# Substitutions in a nanobody against a phosphohexomutase domain

The target is an alpha-D-phosphohexomutase alpha/beta/alpha domain-containing protein.

Target sequence: MAPKFGTSGLRGLVTELDERCVGDHVGAFIAACQTGTGLFVGHDLRDSSPDIARMVMNAARACGLQVTDCGAVPTPALALASTSTDAAAVMITGSHIPADRNGLKFYTPNGEITKADEAAIVATLGGRA

Starting nanobody, numbered sequentially along its chain: QVQLQESGGGLVQPGGSLRLSCIASGRTIDDYDVGWFRQVPGKERTFVSGIVISSGDTYYVNSVKGRFTISRDRAKNTVYLQMNSLKPEDTAVYYCAAWNDDTGEEYWGQGTQVTVSS

Predicted complex (target, then binder):
């Protein structure tokens, strides 16, 4: 089953959240949305989360962004860092879903992505090769 | 809807202890992460400690490791922060937060003052 994307971010099986899938969504997010001064990346305590964070950071660096690796942090702490420094953020978190799944939440400097942001990202994904 | 109420703050001497409580109402916190943040006037709110209610996994910032212990009582819908070996730099308003990354829900209490002073 393919990962699902919406305002709550990208959710799916760990095996489906690979370099291509993660890279495509991070790239589309950066192209479609305001990212401000750069990108903070943080993750939860799940075993699969550090590797997905690496994929996110690699994709963001390939797009030319300054990336800050926050390591294992809770979502509200990452969100506060993002808004207080006028930067974007990506949080890798599975919350309470089964361990074979994970997710990515996307933040602009103004907070979590909106319905308008989602639409822009989806449109960008549809136009990418 | 989740409402969070902090209690247990107060004035304590350096080296002393306090136990903060965060009682949740409205819904069970079983599907949430819960944690403590603190704020010194004129500065941004910063993370202290958190717990994943379902698994019991805990987070601590380095400055409180070994001194603070977060715990949960799921039956009482309550999270505690045991604060030992308190230092003047721990002086702050302590806020409880609950969040669920799947739903985007985020709730905050109104804060409880902790003052560590000789």
């Amino acid at each position: 089953m393919a990962p699902k994307f919406g305002t709550s971010g990208l959710r799916g099986l760990v095996t489906e959240l690979d370099e291509r899938c993660v890279g495509d969504h991070v790239g589309a997010f950066i192209a479609a949305c305001q990212t401000g001064t750069g990108l903070f990346v943080g993750h939860d305590l799940r075993d699969s989360s550090p590797d997905i964070a690496r994929m996110v950071m690699n994709a963001a660096r390939a797009c030319g962004l300054q990336v800050t690796d926050c390591g294992a942090v809770p979502t509200p702490a990452l969100a506060l860092a993002s808004t207080s420094t006028d930067a974007a953020a990506v949080m890798i978190t599975g919350s309470h879903i089964p361990a074979d799944r994970n997710g990515l939440k996307f933040y602009t400097p103004n907070g979590e992505i909106t319905k308008a942001d989602e639409a822009a990202i989806v449109a960008t994904l549809g136009g990418r090769a | 809807q989740v409402q969070l109420q902090e209690s247990g703050g107060g004035l304590v001497q350096p080296g002393g202890s306090l136990r903060l409580s965060c009682i949740a109402s409205g819904r069970t916190i079983d599907d949430y992460d819960v944690g403590w943040f603190r704020q010194v006037p004129g500065k941004e709110r910063t993370f202290v400690s958190g717990i994943v209610i379902s698994s019991g996994d805990t987070y601590y910032v380095n400055s409180v490791k070994g001194r603070f212990t977060i715990s949960r009582d799921r039956a009482k819908n309550t999270v505690y922060l045991q604060m030992n070996s308190l230092k003047p730099e721990d002086t702050a308003v302590y806020y409880c937060a609950a969040w669920n990354d799947d739903t985007g829900e985020e709730y905050w209490g109104q804060g409880t003052q902790v003052t560590v002073s000789s």

All structures and changes in binding described here are predictions, not measurements.

## Step 1

What does I29V/S54D/S55G/E106I do to the starting design, our first parent?

Result: Predicted affinity holds about level, so the parent stays. In CDR3, Ile106 rests against target Pro76, which the glutamate only grazed; the other substituted positions make little or no contact. Binder Ile53 and Trp108 gain packing, while binder Asp101 stops packing against target Thr75. Added contacts need not improve a design.

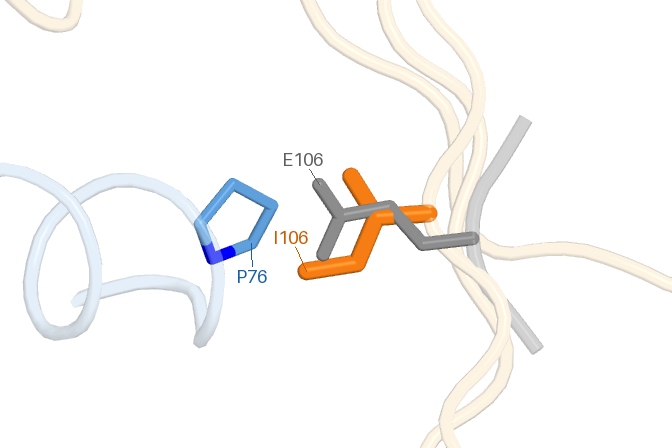
E106I beside target Pro76, with the old side chain gray, the new one orange and the target blue. Only one of the repeated predictions is pictured each time, with dashes for its possible hydrogen bonds; the discussion ignores those that don't recur across predictions.

## Step 2

What happens when D101Y puts an aromatic ring in place of a CDR3 aspartate?

Result: Predicted affinity falls sharply, and the substitution is dropped. Binder Asp101 hydrogen-bonds to target Thr75 and Thr93 and makes backbone hydrogen bonds with target Arg11, Ser95 and Lys105. With tyrosine, the nanobody cannot be placed reliably. This polar site probably suits a small carboxylate and lacks room for a ring.

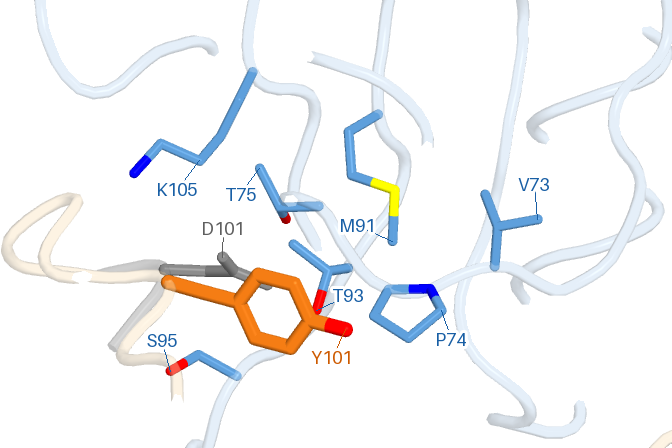
D101Y among target Thr75, Thr93, Ser95 and Lys105.

## Step 3

How does T58K/G104N, spanning CDR2 and CDR3, compare?

Result: It scores above the parent and replaces it. Binder Asn104 hydrogen-bonds to target Lys105, where glycine had no lasting contact, and binder Asn100 gains a hydrogen bond to target Ser95. Binder position 58 only brushes target Leu45 either way. The new bonds plausibly explain the gain, though neither substitution is tested alone.

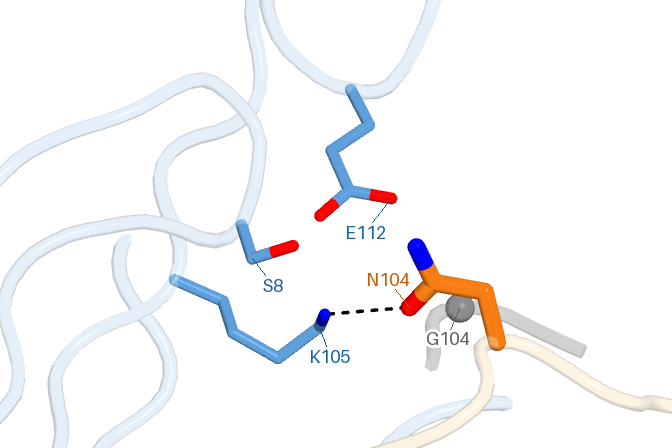
G104N near target Ser8, Lys105 and Glu112.

## Step 4

Y59A/N100R shortens a CDR2 side chain and lengthens one in CDR3. What is the balance?

Result: The pair is expected to hurt and is discarded. Binder Tyr59 lies against target Leu45, Ala72, Val73 and Pro74, a hydrophobic patch that alanine leaves uncovered. Binder Arg100 bonds to target His96 instead of Ser95, and binder Asp102 loses its salt bridge to target Arg11. These losses may outweigh the contacts gained elsewhere.

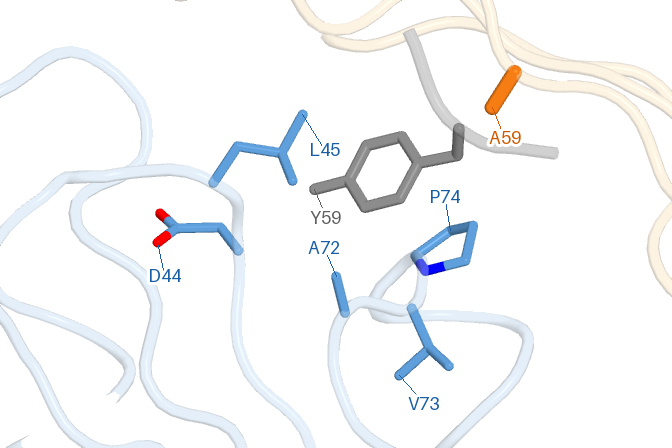
Y59A facing target Leu45, Ala72, Val73 and Pro74.

## Step 5

Does removing a CDR1 charge with D31N matter?

Result: Predicted affinity is essentially unchanged, and the parent stands. Both residues make a backbone hydrogen bond with target His96, which apparently does not require the charge.

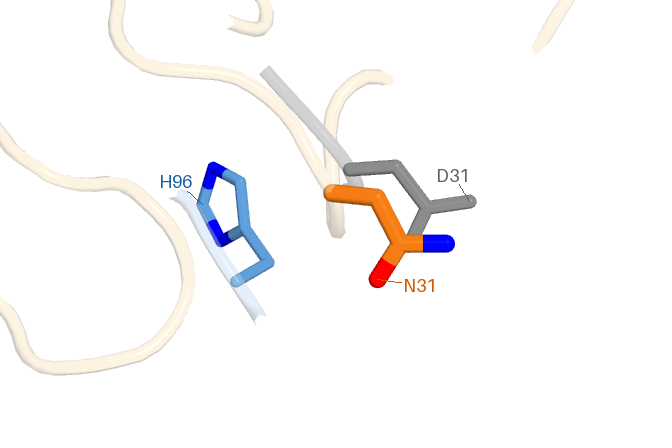
D31N beside target His96.

## Step 6

What follows when D57Y/D102I exchanges two aspartates for more hydrophobic residues?

Result: The variant scores below the parent and is set aside. In CDR2, Tyr57 packs against target Leu45 as the aspartate did. In CDR3, Ile102 touches target Arg11, Ser95, His96 and Ile97, but gives up the Arg11 salt bridge and a backbone hydrogen bond with Ser95. Binder Asn100 and Asp101 also lose their bonds to that serine. Packing seems a poor replacement for this polar network, although Tyr57 may contribute.

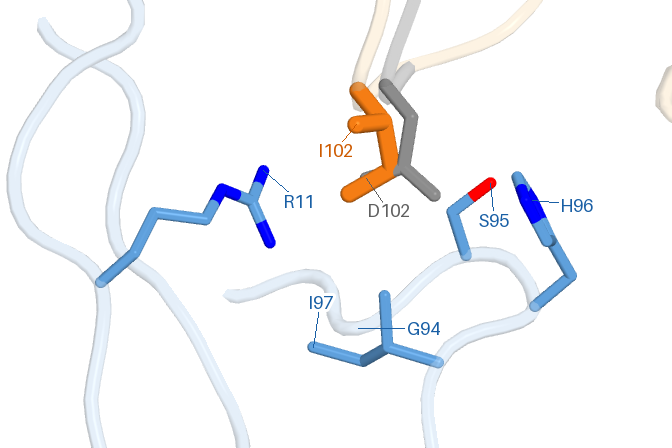
D102I with target Arg11, Ser95, His96 and Ile97.

## Step 7

What if D57G removes that CDR2 side chain altogether?

Result: Predicted affinity rises, making this the new parent. Binder Asp57 pressed against target Leu45, whereas glycine hardly reaches it. Reduced contact does not itself explain the gain; perhaps glycine relaxes the loop or spares the cost of holding a charge against leucine.

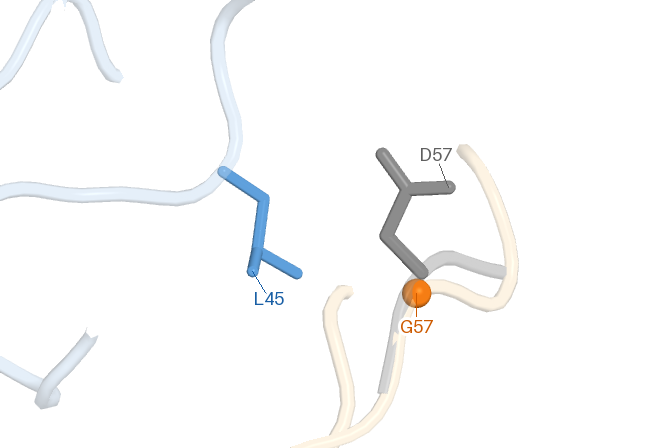
D57G next to target Leu45.

## Step 8

On this parent, how does S54G/D101Y fare?

Result: It scores far below the parent and is not kept. No dependable binding arrangement emerges. In the parent, Ser54 only skims target His96, while Asp101 bonds to target Thr75 and Thr93. Given step 2, tyrosine is the likely cause.

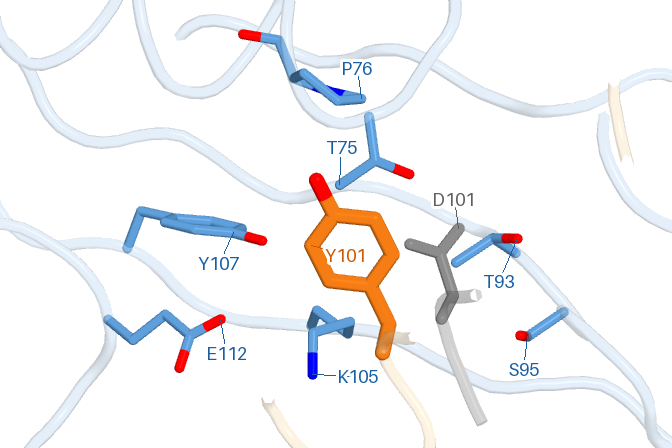
D101Y with target Thr75, Thr93, Ser95 and Lys105.

## Step 9

What does E105D, which shortens an acidic CDR3 side chain, change?

Result: The two designs score about alike, so the parent remains. Neither residue engages the target steadily, and the charge is preserved.

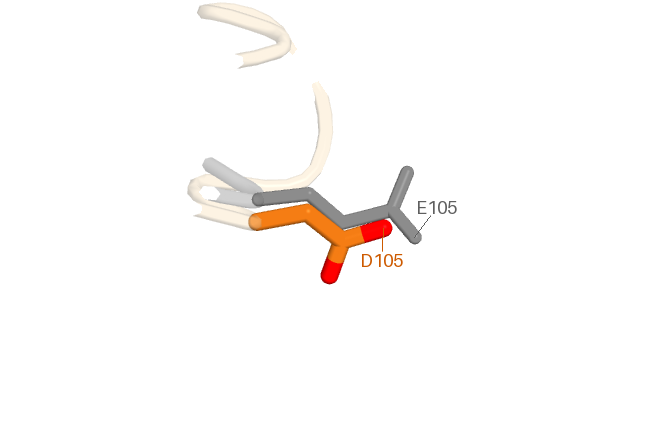
E105D, with no target residue near enough to draw.

## Step 10

How does Y32L, trading a CDR1 ring for a branched chain, turn out?

Result: Predicted affinity falls steeply, and tyrosine stays. Either residue makes only glancing contact with target His96, and the binder even gains contacts with target His96 and Leu45 elsewhere. The contacts do not explain the loss; binder Tyr32 may support the shape of the binding loops.

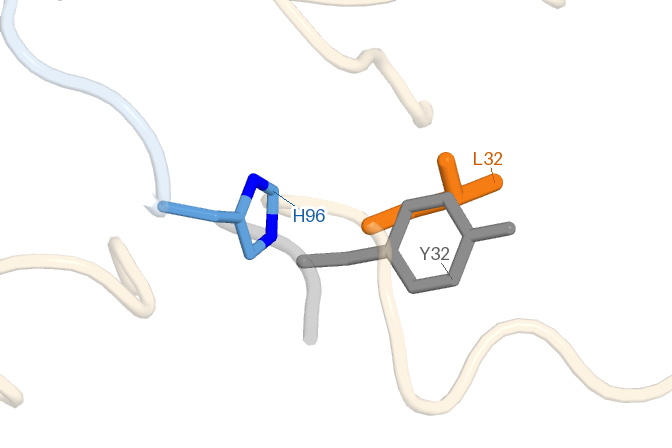
Y32L near target His96.

## Step 11

What about D101H, which offers a polar ring smaller than tyrosine's?

Result: This is expected to hurt badly, so aspartate is retained. Binder His101 keeps a hydrogen bond to target Thr75 but loses the bonds with Thr93 and Ser95 and the packing against Lys105. Binder Asp102 also stops packing against target Ser95. Histidine probably cannot reproduce the carboxylate's compact geometry or its charge near the lysine.

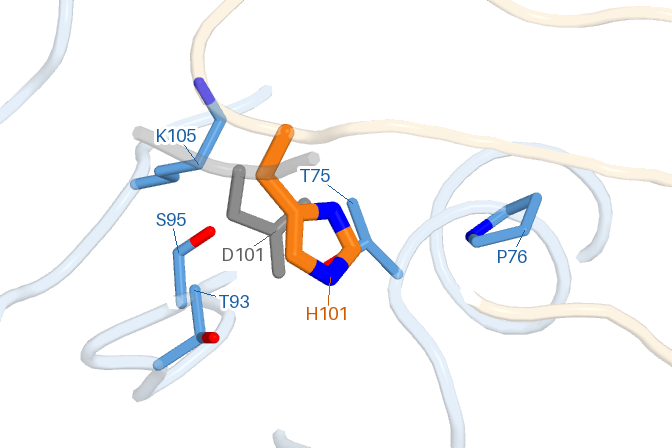
D101H among target Thr75, Thr93, Ser95 and Lys105.

## Step 12

Does trimming a methyl group from CDR3 with T103S make a difference?

Result: Predicted binding barely moves, and the parent is kept. Neither threonine nor serine has a persistent partner on the target.

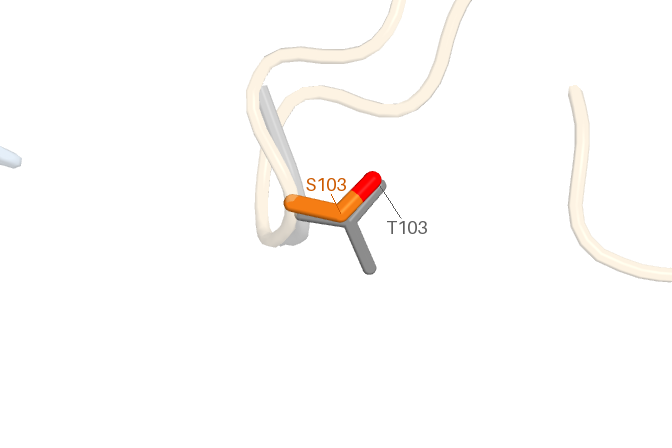
T103S, with no target residue close enough to show.

## Step 13

What comes of changing CDR2 and CDR3 together with Y59M/W99M/D101K/D102S?

Result: A large fall in predicted affinity rules it out. The variant has no trustworthy position on the target. In the parent, Tyr59 covers the hydrophobic patch, Trp99 meets target Pro74 and Pro76, Asp101 bonds to target Thr75 and Thr93, and Asp102 touches target Ser95. Reversing the charge at binder position 101, near target Lys105, is a plausible cause but is not isolated.

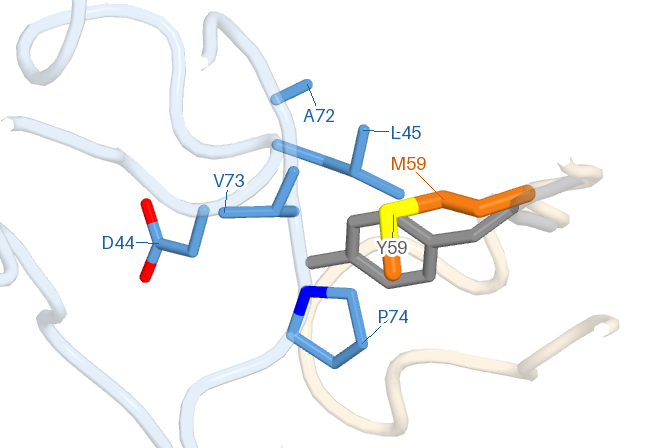
Y59M, overlaid on the parent's pose, near target Leu45, Ala72, Val73 and Pro74.

## Step 14

Where does D31N/D33E/V34L/T103S, mostly in CDR1, land?

Result: The combination is expected to help and becomes the parent. Binder Asn31 keeps the backbone hydrogen bond with target His96, and the other positions have no stable contact before or after, so the contacts offer no explanation. D31N and T103S were each neutral alone, which suggests D33E, V34L or a joint effect.

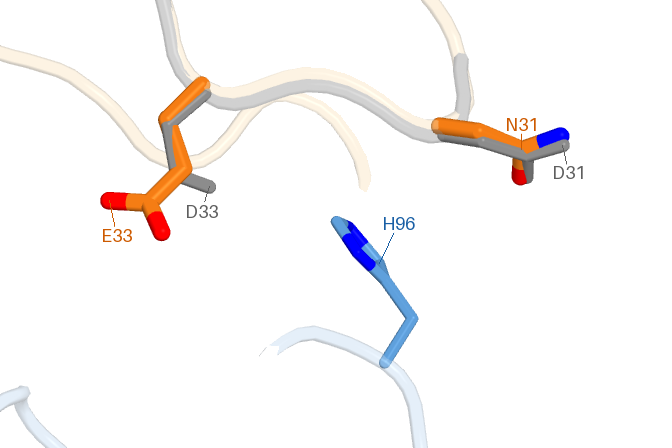
D31N/D33E with target His96.

## Step 15

What is the effect of adding one carbon to CDR2 with V52L?

Result: It scores far below the parent, so valine remains. Both side chains just brush target Leu45, but binder Asp102 loses a backbone hydrogen bond with target Ser95. The longer side chain may disturb neighbouring loops.

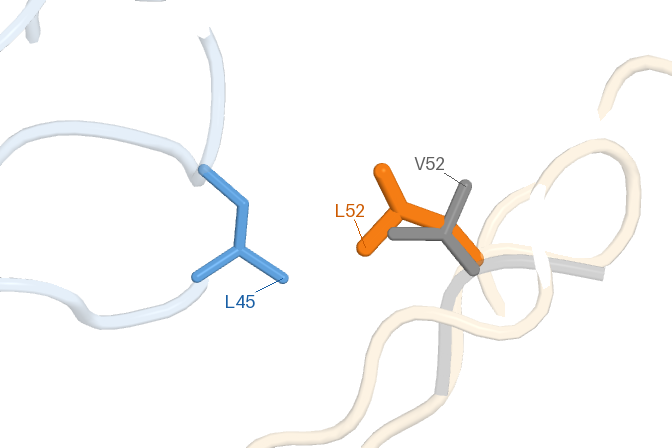
V52L beside target Leu45.

## What this target wants

The best design carries D31N/D33E/V34L/D57G/T58K/T103S/G104N. It scores far above the start, with a confidently predicted interface.

Final sequence: QVQLQESGGGLVQPGGSLRLSCIASGRTIDNYELGWFRQVPGKERTFVSGIVISSGGKYYVNSVKGRFTISRDRAKNTVYLQMNSLKPEDTAVYYCAAWNDDSNEEYWGQGTQVTVSS

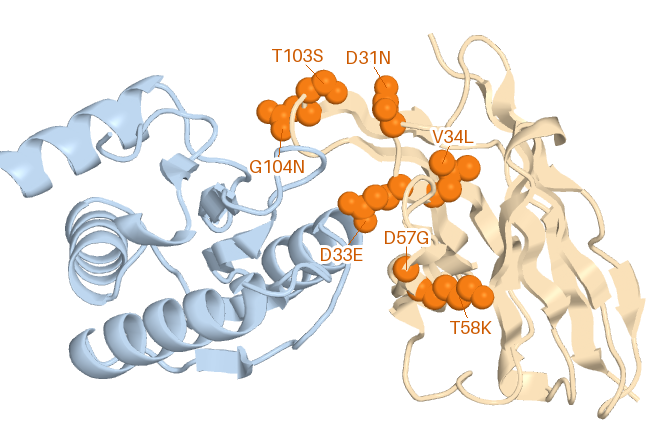
The final complex, with the target pale blue, the binder pale orange and side chains that differ from the start as orange spheres.

The predictions favor a compact polar anchor in CDR3: Asp101, hydrogen-bonded to target Thr75 and Thr93. Around it they favor small hydrogen-bonding residues, with binder Asn100 and Asp102 engaging target Ser95 and binder Asn104 reaching target Lys105.

They also favor aromatic cover for the target's hydrophobic surface. Binder Tyr59 spans target Leu45 and Ala72 through Pro74, binder Trp99 meets target Pro74 and Pro76, and framework Phe37 and Phe47 together cover those prolines, Ala77 and Leu80.

At the binder's periphery, the predictions prefer Gly57, Tyr32 and Val52, even though each scarcely touches the target. They argue against rings at binder position 101, leucine at 32 or 52, and combinations that strip away Tyr59 or trade the hydrogen bonds around target Ser95 for hydrophobic packing.